Researcher: Which surface does this nanobody cover on its target, a DUF1934 domain-containing protein from Eubacteriales?

Target: MTKDVLISISGLQFAGGENSEPVEVITSGSYYKKNGRHYILYDEVAEDTAGTTKNIIKLGDEVLDITKRGETNVHMMFEKDKKNVTYYYTPYGNLLIGIDATKVQVEETEHNLSVKVDYALEVNYEHMADCKITMNIQSKNAGNFKI

Starting nanobody: QVQLQESGGGLVMTGGSLRLSCAVSGRTSNIVILAWFRQAPGKEREFVSGMSVKSGSTYSADSVKDRFTISRDKTKNTVYLQMNSLKPEDTAVYYCAALALVFSPSSPFPVPQEYWGQGTQVTVSS

Backbone model:
Amino acid sequence: MTKDVLISISGLQFAGGENSEPVEVITSGSYYKKNGRHYILYDEVAEDTAGTTKNIIKLGDEVLDITKRGETNVHMMFEKDKKNVTYYYTPYGNLLIGIDATKVQVEETEHNLSVKVDYALEVNYEHMADCKITMNIQSKNAGNFKI
Amino acid sequence: QVQLQESGGGLVMTGGSLRLSCAVSGRTSNIVILAWFRQAPGKEREFVSGMSVKSGSTYSADSVKDRFTISRDKTKNTVYLQMNSLKPEDTAVYYCAALALVFSPSSPFPVPQEYWGQGTQVTVSS
Repeated sequence: MTKDVLISISGLQFAGGENSEPVEVITSGSYYKKNGRHYILYDEVAEDTAGTTKNIIKLGDEVLDITKRGETNVHMMFEKDKKNVTYYYTPYGNLLIGIDATKVQVEETEHNLSVKVDYALEVNYEHMADCKITMNIQSKNAGNFKI
Repeated sequence: QVQLQESGGGLVMTGGSLRLSCAVSGRTSNIVILAWFRQAPGKEREFVSGMSVKSGSTYSADSVKDRFTISRDKTKNTVYLQMNSLKPEDTAVYYCAALALVFSPSSPFPVPQEYWGQGTQVTVSS
């Protein structure tokens, strides 16, 4: 993987027996690997406020960890066969978000990371949706050779 | 987007009852909580009562839990707040609110999004 990467993330939600339309983000970012973990960093700008959000994606074996800081503040952890919980602080009080991941697949090649996640989304211990994430991280200008 | 329109506010005597309505329209499939908030003059907006859309489970602030009831008519996409045994302290602007978990063009992961109505005035007289 090169330092500069192209990032493709697609999400799909199944709520109430109906599919939502897929949402896709395609952006450029930075990549590094440390202690066997993949780190992917990118910034995003909110369309309605022009505020910025910094994203940190950490990939390990059957683990996807996403942190957003800035205009949006989110921490979501997807671990295969574990339910992870996080809190969103809202005017409604603390919102308990449960993430019950049944699939977290990470496939690595020299110039690509492919990630697939299946999870159930819970809000205050109640099932809300079944969700799928697909993610691809590709080297930009693959062919950089060490001399 | 989600639009919320409140109605049913007005003047009521202490000990009386009032029912607020909120018409919910737009993209409603991602809504996870429907709620009522209120704001008295010079005070911060405070939570009153809420409902999980999926299960229908309800919860209310301690100050109102024995007197106020949130409910929903799915066929009309309408949320209600039944207010009983009203007190002067209940005088406020009442807001209908929705919390959705949405995917956006800038965030393909589900994030909370809040929607608010315009508010309806409730005045409880002695």

Modeller: It covers a largely hydrophobic set of strands and a loop bearing target Y92. The binder's CDR3 lies against the strands, while framework and CDR residues gather around that tyrosine. Numbering is sequential along each chain, with no antibody scheme. The complexes are computed, so every binding outcome is a prediction rather than a measurement.

Researcher: What does V32→I in CDR1 do?

Modeller: It is expected to make little difference, so the start remains the incumbent. The longer side chain keeps target M128 and trades V123 for L95, one hydrophobic neighbour for another.

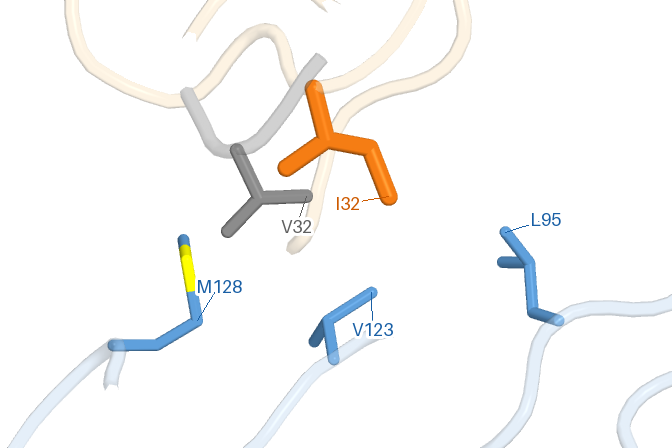
V32→I, with the old side chain gray, the new one orange and target L95, V123 and M128 blue. In every panel, a dashed line is a polar contact in that particular model; the text goes by what most predictions agree on, which may be fewer bonds.

Researcher: And L101→F in CDR3?

Modeller: Predicted binding is about the same, and leucine stays. Leucine touches target L121; phenylalanine adds Y88, I97, V123 and a backbone hydrogen bond to Q13. The contacts don't explain why this brings no benefit.

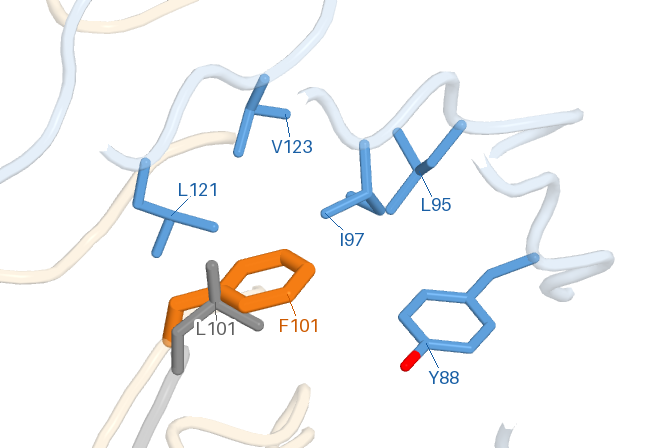
L101→F beside target Y88, I97, L121 and V123.

Researcher: Y115→W, at the end of CDR3?

Modeller: This should be neutral and is not kept. Tyrosine only grazes target Y92, and tryptophan finds no lasting partner, suggesting a peripheral position.

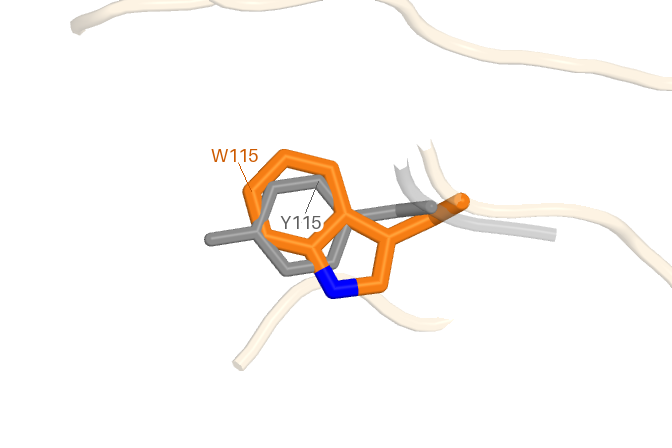
Y115→W, with no target residue near enough to draw.

Researcher: What about S52→P in CDR2?

Modeller: No real change is expected, so the incumbent stands. Serine just brushes target E126 and proline makes no stable contact, so there seems little to lose.

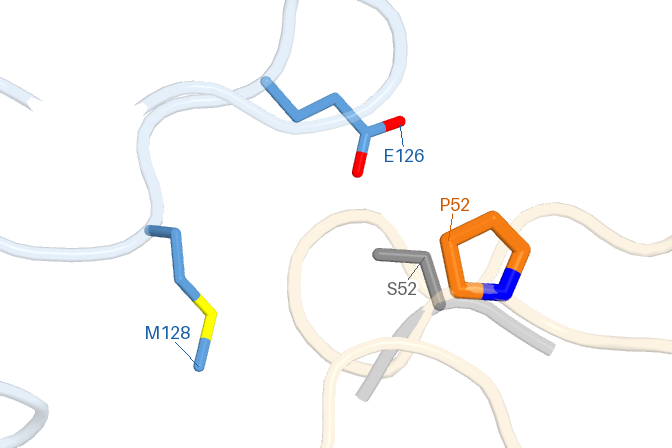
S52→P near target E126 and M128.

Researcher: How does F103→P + E114→D fare in CDR3?

Modeller: It is expected to help, and becomes the incumbent. Proline keeps target Q13 and V23 but gives up G11. The shorter aspartate leaves target P91 and hydrogen-bonds to Y92. Binder S29, L101 and S107 gain hydrogen bonds to target A15, Q13 and K68, respectively. Proline may stiffen the loop usefully, but neither mutation can be credited alone.

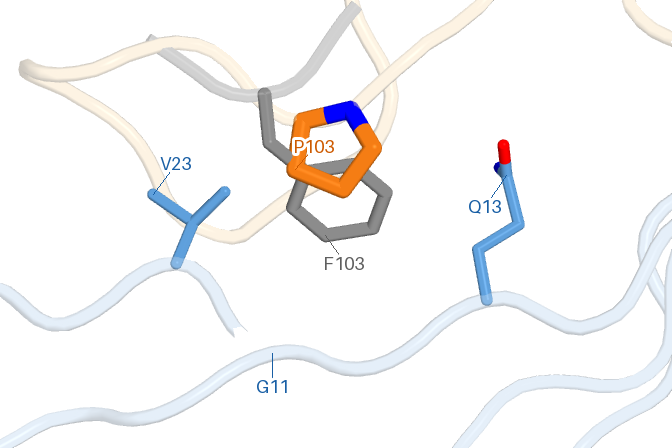
F103→P beside target G11, Q13 and V23.

Researcher: N30→S + P110→F?

Modeller: The pair is expected to hurt and is dropped. In CDR1, serine loses asparagine's hydrogen bond to target Q13. In CDR3, phenylalanine keeps target L121 but exchanges Y119 for Q13 and C131. Binder L101 also loses its backbone bond to Q13, so disruption around that glutamine may be the cost.

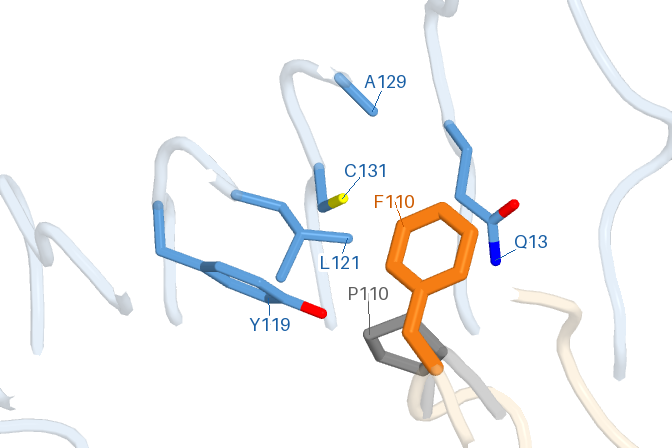
P110→F among target Q13, Y119, L121 and C131.

Researcher: What happens with L99→E + S106→R in CDR3?

Modeller: Predicted binding weakens, so the incumbent holds. Glutamate retains leucine's contacts with target T90 and Y92 but loses L95, plausibly because a charge suits that hydrophobic spot poorly. Arginine approaches target E44, E47 and D48 but, like serine, only skims the surface, forming no salt bridge.

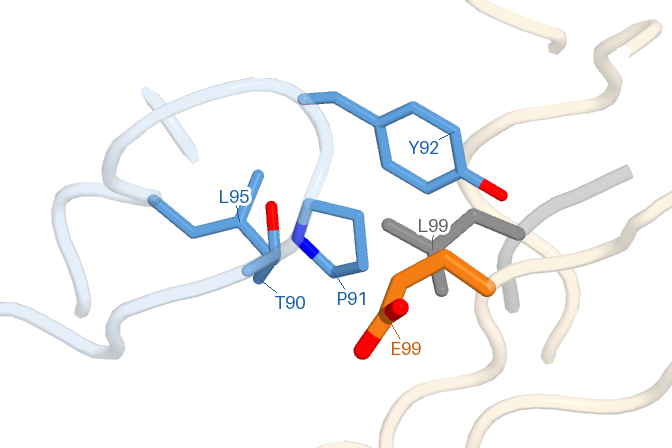
L99→E beside target T90, Y92 and L95.

Researcher: And L101→V?

Modeller: This mutation is expected to help, and is carried forward. Valine keeps the backbone bond to target Q13 and the contact with L121, leaving Y88 for I97 and V123. Phenylalanine reaches those two without benefit, so valine's advantage may be engaging them without pressing on Y88.

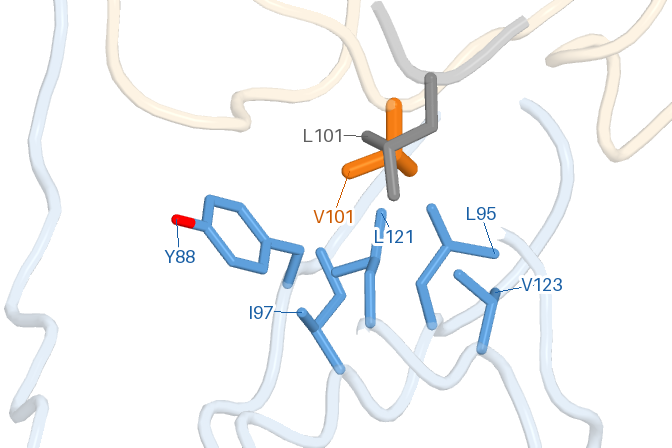
L101→V among target Y88, I97, L121 and V123.

Researcher: What of T28→Y + V111→A?

Modeller: It is expected to help greatly, giving a new incumbent. Direct contacts explain little: in CDR1, tyrosine loses threonine's faint touch on target E18, and in CDR3, alanine grazes Y88 much as valine does. Nearby, binder P110 gains a backbone hydrogen bond to target Y88, P112 meets target T90, and D114 re-forms its bond to target Y92, although CDR1 loses some contacts. CDR3 may settle better, but the mutations' shares are unknown.

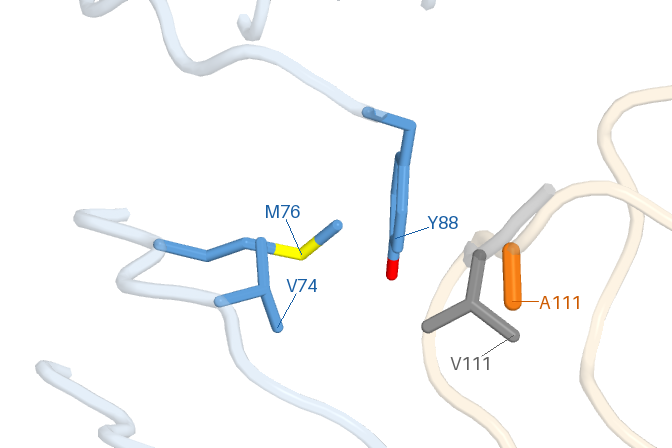
V111→A near target V74, M76 and Y88.

Researcher: S29→G in CDR1?

Modeller: The mutant is predicted to bind about equally well, and serine stays. Glycine gives up hydrogen bonds to target E18 and the A15 backbone, which suggests these loop contacts add little net stability.

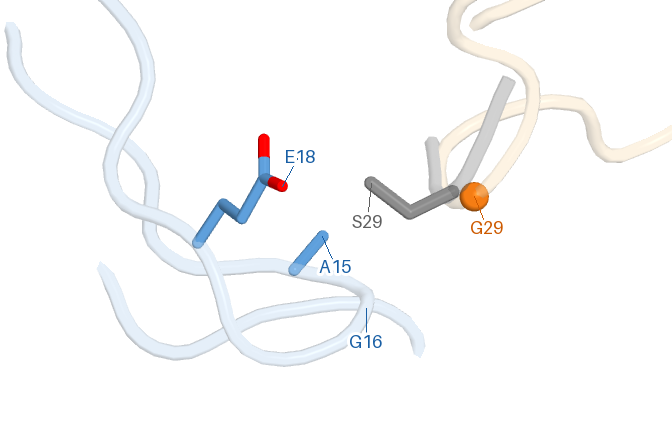
S29→G beside target A15, G16 and E18.

Researcher: What does V101→L do in this incumbent?

Modeller: It is expected to hurt badly, so valine remains. Leucine returns to target Y88 and loses I97 and V123, while binder P112 loses target T90 and L95. This supports the idea that leucine's shape fits less well here.

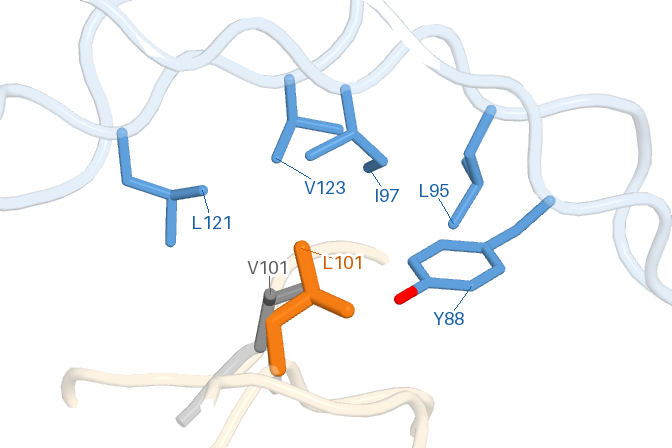
V101→L among target Y88, I97, L121 and V123.

Researcher: How about P108→E in CDR3?

Modeller: A large loss is predicted, and proline stays. Glutamate keeps target I9 and V25, loses S10, and gains a hydrogen bond to Y42 and a salt bridge with K68. However, it sits near the like-charged target E44, and the binder's backbone bonds to Q13 and Y88 disappear. Repulsion and altered loop shape may outweigh the gains.

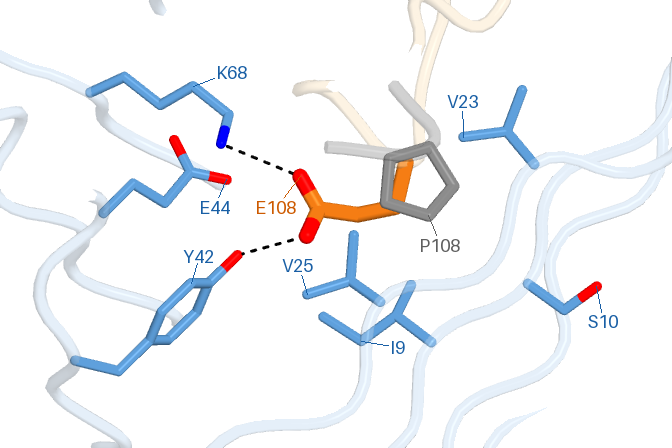
P108→E near target I9, V25, Y42, E44 and K68.

Researcher: P103→W + F109→W?

Modeller: Together they are expected to hurt severely, and neither is kept. W103 leaves target V23 for L121 and C131. W109 keeps most of phenylalanine's hydrophobic partners and hydrogen-bonds to target Y42, but binder V101 loses its backbone bond to target Q13. The added bulk may displace CDR3.

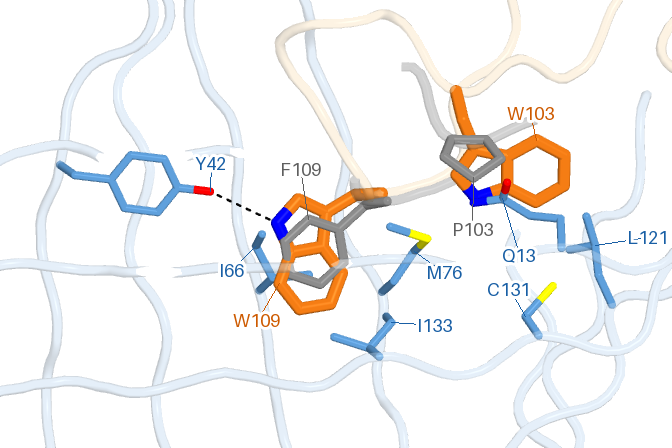
P103→W + F109→W among target Q13, Y42, I66, L121 and C131.

Researcher: And P108→W?

Modeller: This mutant is predicted to bind far less well and is set aside. Tryptophan keeps target I9 but swaps S10 and V25 for V23, and binder V101 again loses its bond to target Q13. Since charged and aromatic replacements both suffer, proline's constrained backbone probably matters.

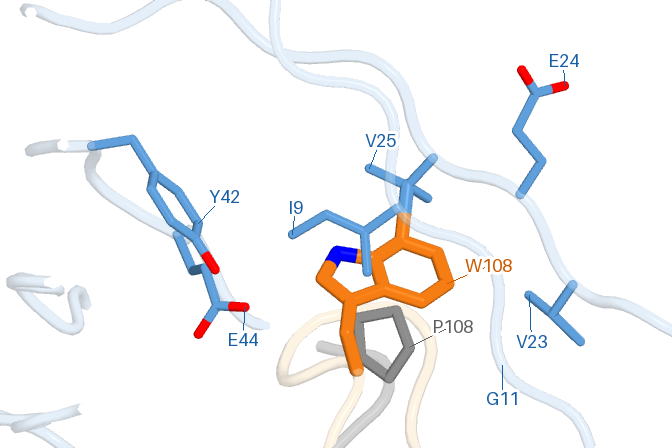
P108→W beside target I9, V23 and V25.

Researcher: What about V102→A + P112→N in CDR3?

Modeller: They are expected to hurt considerably, leaving the incumbent in place. Position 102 hardly reaches target Q13 either way. Asparagine keeps target Y88 but loses proline's contacts with T90 and L95. That points to position 112, though the pair prevents a firm attribution.

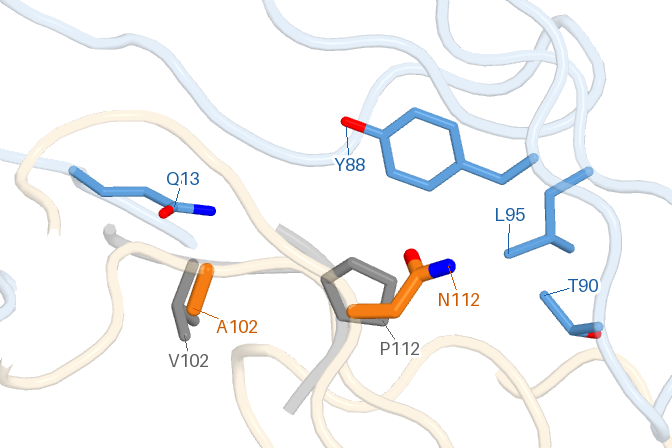
V102→A + P112→N near target Q13, Y88, T90 and L95.

Researcher: F109→L + P110→D?

Modeller: Predicted binding falls sharply, and both are rejected. The mutant cannot be placed reliably, so its contacts are unknown. In the incumbent, F109 nestles among target I9, L64, I66, F78 and I133, and P110 against target M76, Y119 and L121. Shrinking one and charging the other plausibly undermines this hydrophobic anchor.

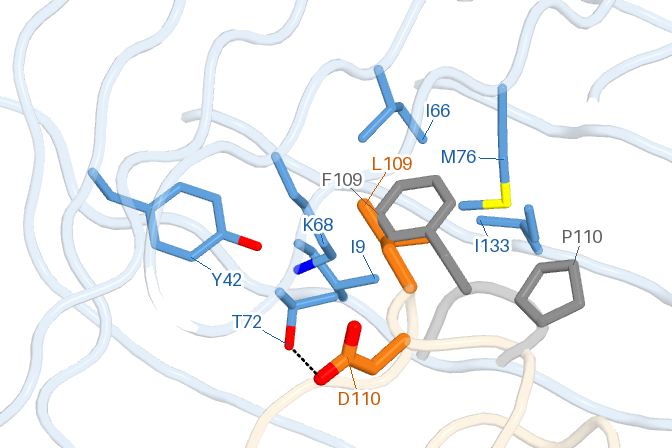
F109→L + P110→D with target I9, I66, M76 and I133.

Researcher: And S52→R + A97→W?

Modeller: The combination is expected to hurt a great deal and is discarded. Arginine reaches target N124, where serine has no steady partner. At the base of CDR3, tryptophan touches target Y92 as alanine does, but binder A35, Y59 and L99 all lose that tyrosine. The large ring may crowd its pocket, although arginine could contribute.

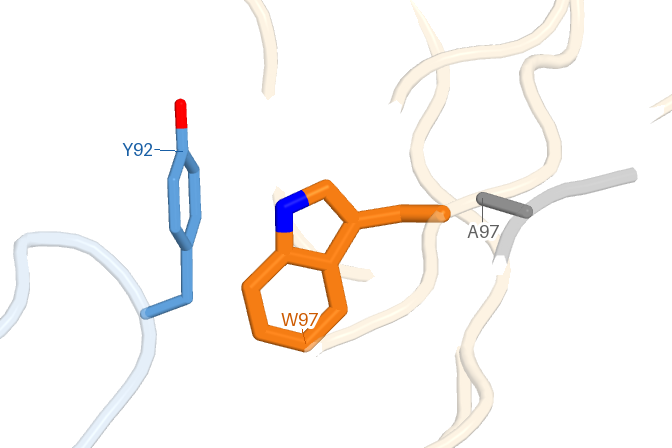
A97→W beside target Y92.

Researcher: Which design comes out best overall?

Modeller: The one carrying T28→Y + L101→V + F103→P + V111→A + E114→D. It is predicted to bind far better than the start, with a confidently modelled interface.

Its sequence: QVQLQESGGGLVMTGGSLRLSCAVSGRYSNIVILAWFRQAPGKEREFVSGMSVKSGSTYSADSVKDRFTISRDKTKNTVYLQMNSLKPEDTAVYYCAALAVVPSPSSPFPAPQDYWGQGTQVTVSS

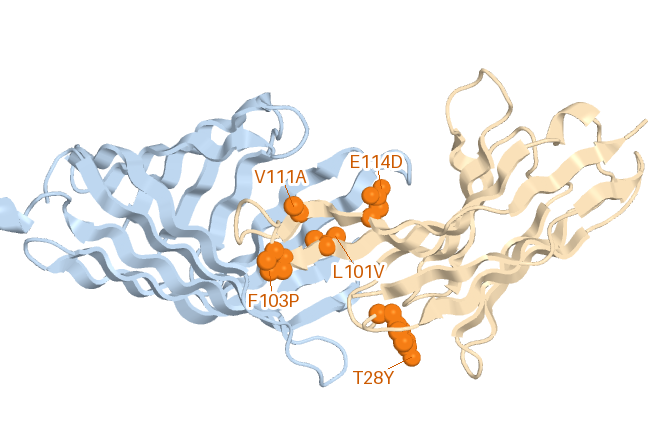
The final complex, with the target pale blue, the binder pale orange and side chains that differ from the start as orange spheres.

Researcher: So what does this target want from a binder?

Modeller: The predictions favor a hydrophobic, proline-rich CDR3 on the strands: F109 in the nonpolar cluster, P108, P110 and P112 around it, and a compact valine at 101 against target I97, L121 and V123. Backbone bonds to target Q13 and Y88 accompany that fit. P103, D114, Y28 and A111 are supported only as members of pairs.

They also favor enclosing target Y92 with small A35 and A97, aromatic F37 and F47, hydrophobic I33 and L99, and hydrogen bonds from Y59 and D114. They argue against leucine at 101 or replacing P108 and, from paired mutations, against acidic residues at 99 or 110, asparagine at 112, and added bulk at 97, 103, 109 or 110. Preserving the loop's fit appears to matter more than adding contacts.